# A nanobody against a Pandoraea MmcQ/YjbR family protein

Target, an MmcQ/YjbR family DNA-binding protein from Pandoraea: MPSTISNSLLWIFEPLENDETFIPRKMFGADVAYVHGEQCLAVIDRDAPWDGLLVCTSREHHASLMGEMPVLRPHPVLGKWLYLPQSEAEFESVARHLTARVLAGDPRIGVEPKPRKPRKPRQPGK

Starting nanobody (VHH): QVQLVESGGGLVQVGGSLRLSCVVSGSIFGVSRPGWYRQAPGKRREMVADIFVNGREYYAGSVKGRFTISRDNAKKTSYLQMNNVKPEDTGVYYCRLLDLDDYWGQGTQVTVSS

In silico complex, binder last:
């Protein structure tokens, strides 16, 4: 295996490590927190807009979450998710608050991952 | 200070029912995730059920359909209703209140006899 790339934001997941349903997974340069099988948070340590915390949610929850935490904004690429840039002055306090909401089971956070379907045999004439 | 007090454990016959209760001292209950865990001798502690702030319930596969978790925020209490118990349900059952600080009760013994 190639060497693992360190993510400086993994400390955000430390309170989740006591939750037996928590599963961390690496995905495309991000670390993603799953709780009870739902994707809840992702942390990325690259350049903007891939620097910080992504809240795995749906557009119906944006107004409520942004009203509670005004520093959140839709991610400019993954627009269904909310984004907390690492450059925000409130980054650490909002990240800890979001982790507490995940632990408590806030219904606005968490997305069921779509199961990967088996590849179908190739069909002639396509 | 947060204290978790379990009650309701004891001896129950196979196929029987038992209800466990966990009373929490502290306002943190309403914003936390109560859960029930168990540990049989020689095994790792395992999740049995938990219930989110929004009331969503999650169960281990081995208890789904037989056990029911619930919460009463006014009484700061979580419940585990155990129905149709099996010998493999024997163990020490722990109340947990999952938050940034991890809170556990002292445990209550459940023994399923044939």
């Amino acid at each position: 295996m190639p060497s693992t790339i360190s993510n400086s934001l993994l400390w955000i997941f430390e309170p989740l490590e006591n939750d037996e349903t928590f599963i961390p997974r690496k995905m495309f340069g991000a670390d993603v927190a799953y709780v009870h099988g739902e994707q809840c948070l992702a942390v990325i340590d690259r350049d903007a807009p891939w620097d910080g915390l992504l809240v795995c949610t749906s557009r119906e929850h944006h107004a409520s979450l942004m009203g509670e935490m005004p520093v959140l904004r839709p991610h400019p690429v993954l627009g269904k998710w909310l984004y907390l840039p690492q450059s925000e002055a409130e980054f650490e306090s909002v990240a800890r608050h979001l982790t507490a909401r995940v632990l408590a089971g806030d219904p606005r956070i968490g997305v069921e991952p779509k199961p990967r379907k088996p590849r179908k045999p190739r069909q002639p004439g396509k | 200070q947060v204290q978790l007090v379990e009650s309701g454990g004891g001896l129950v016959q196979v196929g029987g029912s038992l209800r466990l209760s966990c009373v929490v001292s502290g306002s943190i209950f309403g914003v936390s995730r109560p859960g029930w865990y168990r540990q049989a001798p020689g095994k790792r502690r395992e999740m049995v059920a938990d219930i989110f702030v929004n009331g969503r319930e999650y169960y281990a596969g081995s208890v789904k359909g037989r056990f029911t978790i619930s919460r009463d925020n006014a009484k700061k209490t979580s419940y585990l209703q155990m129905n149709n118990v099996k010998p493999e349900d024997t163990g020490v059952y722990y109340c947990r209140l999952l938050d940034l600080d991890d809170y556990w009760g002292q445990g209550t013994q459940v023994t399923v006899s044939s």

The site combined a helix (target Ala100 to Ala104), an acidic loop (Asp19 and Glu20) and a patch around His36 and Glu38. Both chains are numbered sequentially, without antibody-specific numbering. All structures and binding effects were predicted from modelled interfaces, and none was measured. Each design was compared with the working design, the best one up to that point.

## CDR3 and its neighbours

The first design combined F52I and L100D. Binder Phe52, in CDR2, had rested against target His36 and Gly105, and Leu100, in CDR3, against target Pro15 and Ala100. The predicted consequence was impaired binding. No reliable pose emerged. Losing the aromatic ring or putting a charge on a nonpolar patch could each have been responsible.

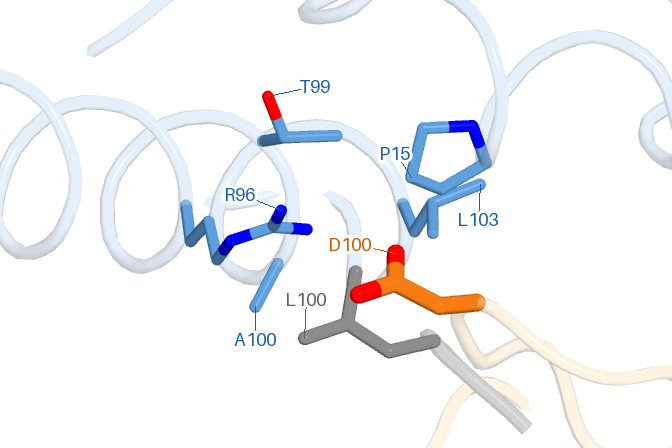
L100D overlaid on the earlier pose near target Pro15 and Ala100, with the old side chain gray, the new one orange and target residues blue. Only one of the repeated predictions is pictured each time, with dashes for its possible hydrogen bonds; the text follows the consensus of the predictions, so the two can differ.

L100R alone gave the opposite charge to the position touching target Pro15 and Ala100. Incorporating it was predicted to reduce affinity. The model could not place this variant with confidence either, suggesting that the patch preferred a hydrophobic partner.

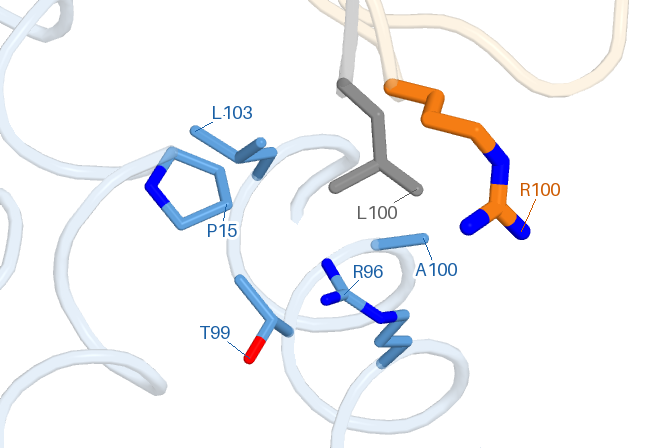
L100R overlaid on the earlier pose near target Pro15 and Ala100.

R96Y replaced binder Arg96, which had hydrogen-bonded to the backbone of target Asn18. The variant was a weaker predicted binder than the working design. Its pose was uncertain, but a rigid, neutral tyrosine probably suited the acidic loop less well than a flexible, positive arginine.

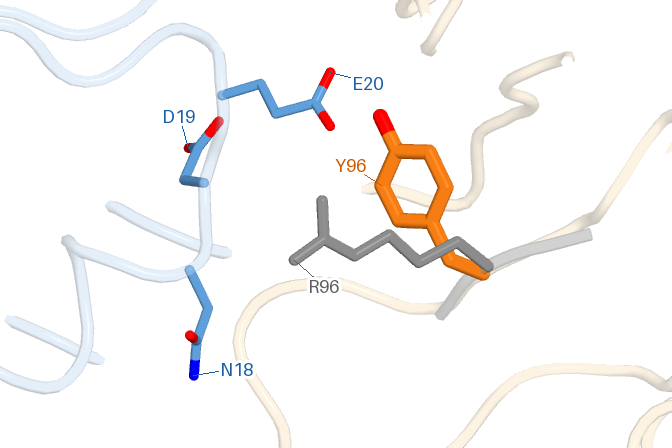
R96Y overlaid on the earlier pose beside target Asn18, Asp19 and Glu20.

## CDR1 and CDR3 along the helix

V31E altered a CDR1 valine that only grazed target Arg101 and Ala104. The model flagged it as probably tighter, and it became the working design. Glu31 also barely reached those residues, so direct contacts did not explain the gain, although longer-range attraction to Arg101 may have helped.

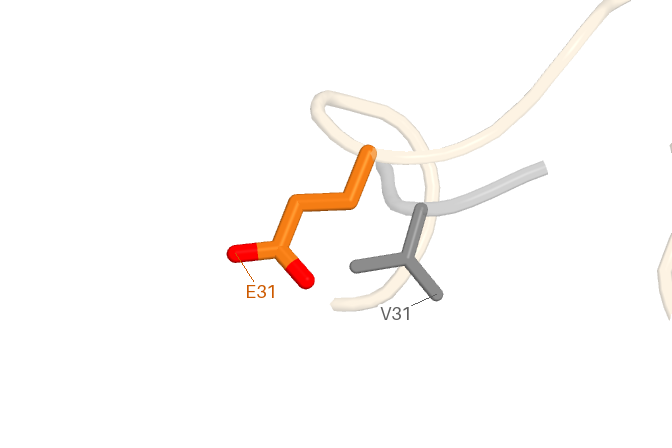
V31E, with no target residue close enough to be drawn.

Next came L98V, shortening the CDR3 leucine that lay against target Asp19 and Leu103. What followed was a large predicted impairment. There was no dependable pose, and valine may have been too short to fill the space between loop and helix.

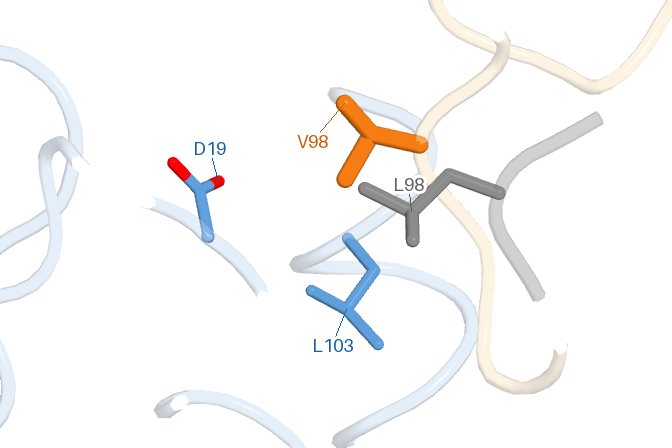
L98V with target Asp19 and Leu103.

L98K offered target Asp19 and Leu103 a long, positive side chain instead of leucine. This was expected to reduce affinity sharply. No convincing complex formed in the model, so any attraction to Asp19 apparently failed to make up for the leucine.

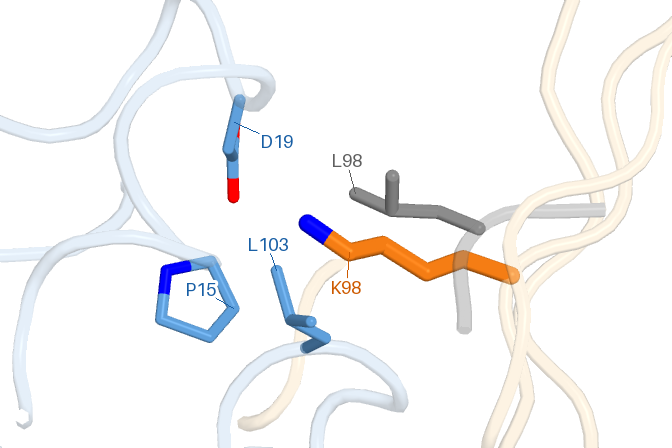
L98K overlaid on the earlier pose near target Pro15, Asp19 and Leu103.

L98H put a polar ring between the same two target residues. It made a much weaker predicted binder, again with no settled pose. Together, these substitutions suggested that the position needed both leucine's shape and its hydrophobicity.

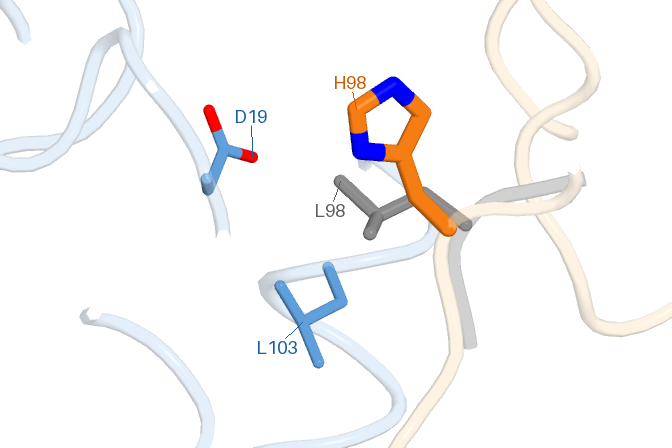
L98H with target Asp19 and Leu103.

## CDR1 and CDR2 around Asp19 and His36

S32L and Y58R came together. Binder Ser32 had only brushed target Ala104, while Tyr58, in CDR2, had leaned on target His36. The pair was flagged as probably much looser. No pose was trustworthy, and crowding at position 32 could not be separated from loss of the ring at 58.

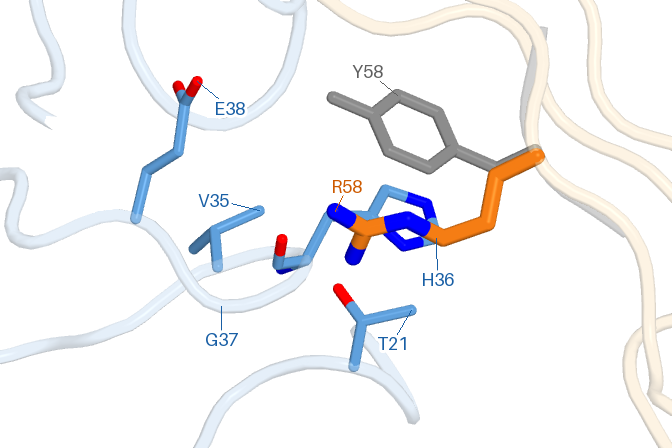
Y58R overlaid on the earlier pose near target Val35, His36 and Glu38.

R33F changed binder Arg33, which had formed a salt bridge with target Asp19, hydrogen-bonded to the Leu103 backbone and pressed against Leu103 and Ala104. The computed result was severely impaired binding. The variant had no clear pose. Phenylalanine could supply bulk, but neither the charge nor the hydrogen bond.

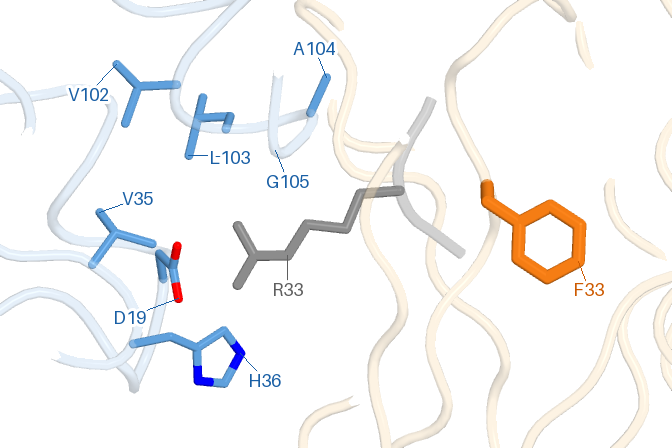
R33F overlaid on the earlier pose near target Asp19, Leu103 and Ala104.

R33K kept a positive charge where arginine had linked target Asp19 to the helix. Incorporating it was predicted to lower affinity greatly, and its placement was unresolved. Charge alone seemed insufficient: arginine's broad guanidinium group can donate hydrogen bonds to separated partners in a geometry that lysine's single amine cannot copy.

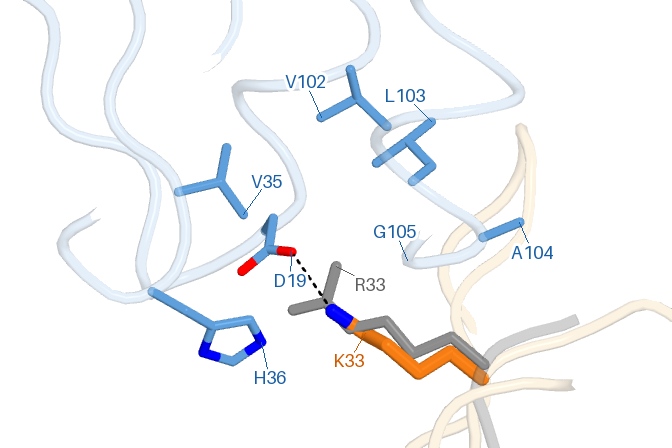
R33K with target Asp19, Leu103 and Ala104.

N54G and Y58H were paired in CDR2, where Asn54 had touched target Pro107 and Tyr58 had touched target His36. This variant was a much stronger predicted binder and became the working design, retaining V31E. His58 still lay against His36 and now hydrogen-bonded to it, while Gly54 only skimmed target Gly105 and Pro107. Elsewhere, target Glu20 gained a hydrogen bond from binder Tyr37 and a salt bridge with binder Arg96. The added polar contacts or glycine's backbone freedom may have improved the fit, but neither substitution was tested alone.

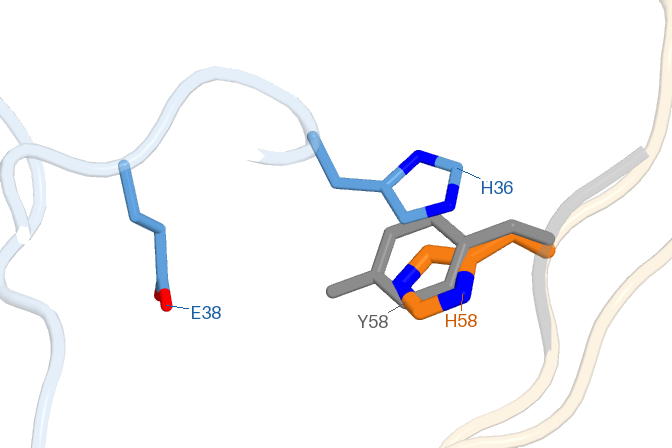
Y58H with target His36 and Glu38.

The next design carried R33Y and V53M. Binder Arg33 still connected target Asp19 with Leu103 and Ala104, and Val53 sat against Ala104, sharing a backbone-to-backbone hydrogen bond with it. The prediction marked this pair as probably far looser. No credible pose was found. Given the earlier results, losing arginine could have been enough, leaving methionine's effect unknown.

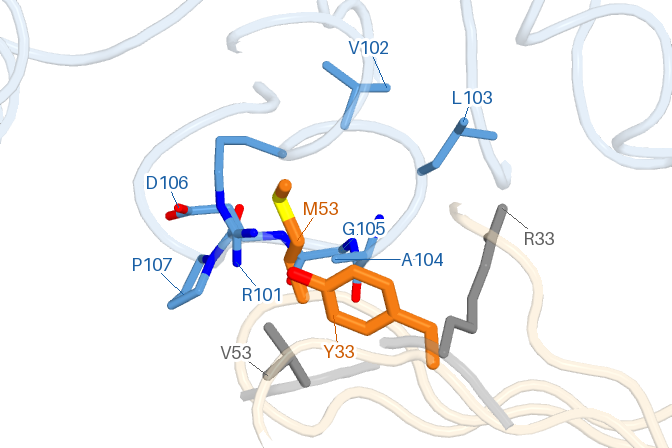
V53M and R33Y overlaid on the earlier pose beside target residues Arg101 to Pro107.

H58Q replaced the binder histidine that both contacted and hydrogen-bonded to target His36. A large impairment followed in the prediction, with no well-defined pose. Glutamine can also form hydrogen bonds, so the compact, flat ring probably mattered in its own right.

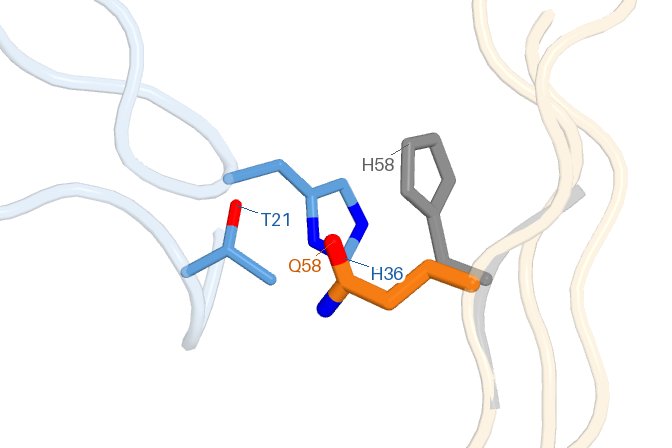
H58Q overlaid on the earlier pose near target Thr21 and His36.

G30S and E31V were combined in CDR1. Gly30 had no persistent target contact, whereas Glu31 by now formed a salt bridge with target Arg101. Incorporating both was expected to cut affinity substantially. The pose was indeterminate. Losing the charge pair fitted the earlier preference for glutamate over valine, though serine might also have strained the loop.

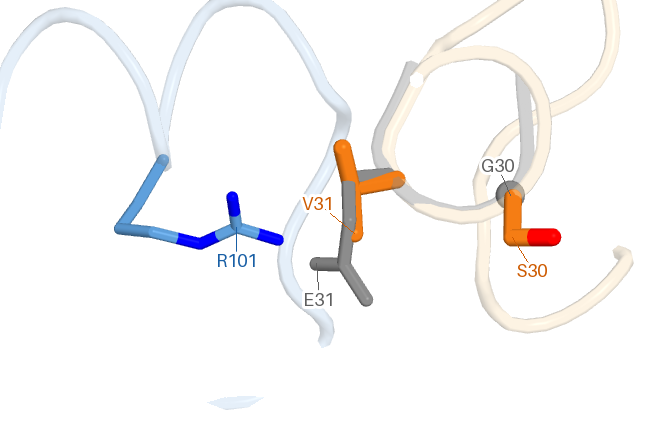
E31V and G30S overlaid on the earlier pose near target Arg101.

R33E reversed the charge of the binder residue joining target Asp19 to the Leu103 backbone. It gave a far weaker predicted binder that could not be positioned reliably. Like the other replacements it lacked the guanidinium group, and it probably repelled Asp19 as well.

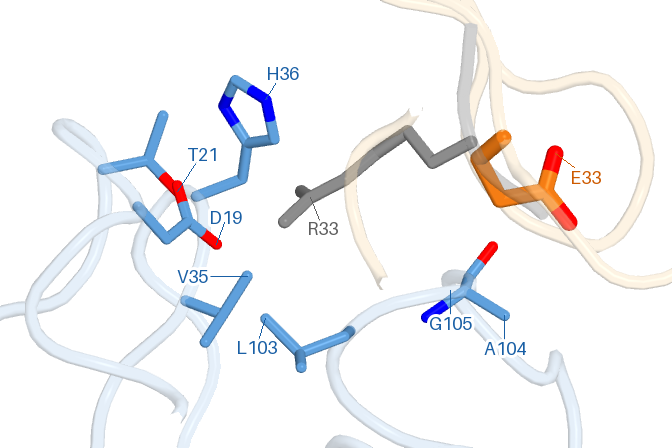
R33E overlaid on the earlier pose near target Asp19, Leu103 and Ala104.

## CDR3 and CDR2 at the end of the helix

D99G removed a CDR3 side chain that had scarcely reached target Leu103. It was flagged as probably tighter and joined the working design. Gly99 only grazed target Ala100, Leu103 and Ala104. Meanwhile, the Tyr37 hydrogen bond and Arg96 salt bridge to target Glu20 disappeared, as did Leu98's contact with target Leu103. The contacts therefore did not explain the gain. Removing a charge beside a nonpolar surface, or relaxing the loop, may have contributed.

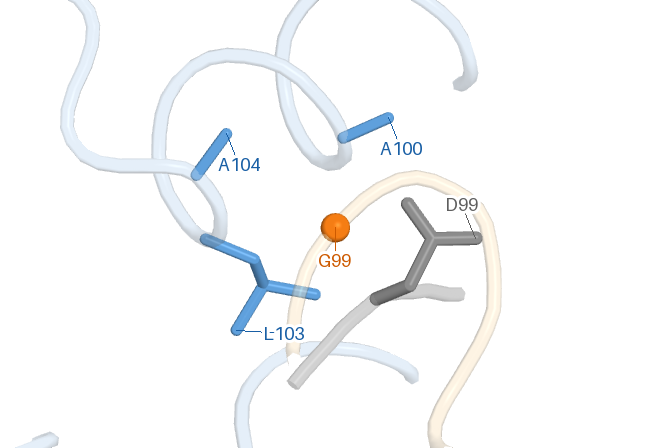
D99G with target Ala100, Leu103 and Ala104.

F52W enlarged the binder ring resting on target His36 and Gly105. The predicted effect was a large impairment. Trp52 touched the same residues, so the contacts offered no explanation, though the larger ring may have fitted less comfortably.

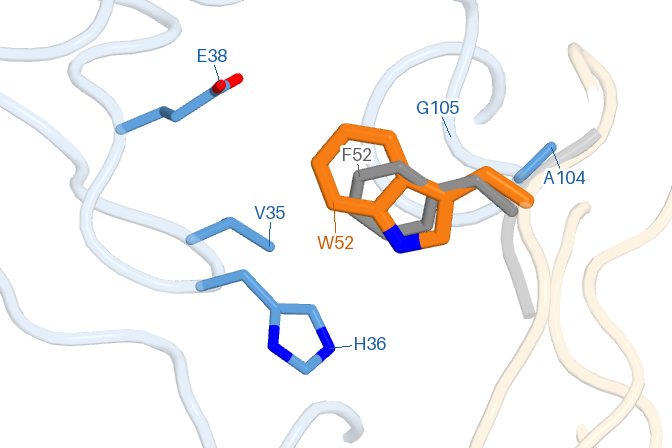
F52W with target His36, Gly105 and their neighbours.

## What the target wanted

The best design overall carried V31E, N54G, Y58H and D99G. It had a confidently modelled interface and was predicted to bind far better than the starting nanobody.

Final sequence: QVQLVESGGGLVQVGGSLRLSCVVSGSIFGESRPGWYRQAPGKRREMVADIFVGGREHYAGSVKGRFTISRDNAKKTSYLQMNNVKPEDTGVYYCRLLGLDDYWGQGTQVTVSS

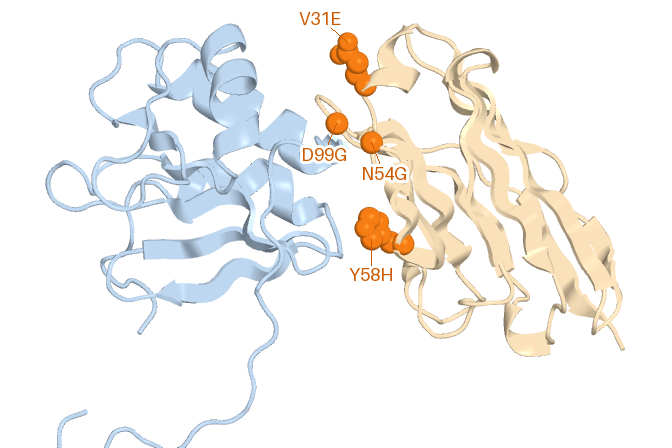
The final complex, with the target pale blue, the binder pale orange and side chains that differ from the start as orange spheres.

The predictions favored arginine at binder position 33, linking target Asp19 to the Leu103 backbone, and at 96, reaching the Asn18 backbone. They favored leucine at 98 and 100, against target Asp19 and Ala100 respectively. Around target His36 they favored phenylalanine at 52 and histidine at 58, two rings of modest size.

Binder Asp50 also hydrogen-bonded to target His36, Arg56 paired with target Glu38, Val53 held target Ala104, and framework Tyr37 and Met47 met target Glu20. None of these was varied alone, so their importance remained untested.

At the margins, the predictions favored glutamate at 31 and glycine at 99, with glycine at 54 supported only alongside His58. They argued against replacing Arg33, even with lysine, against shortening Leu98, against charge at 98 or 100, and against enlarging Phe52 or giving up the ring at 58.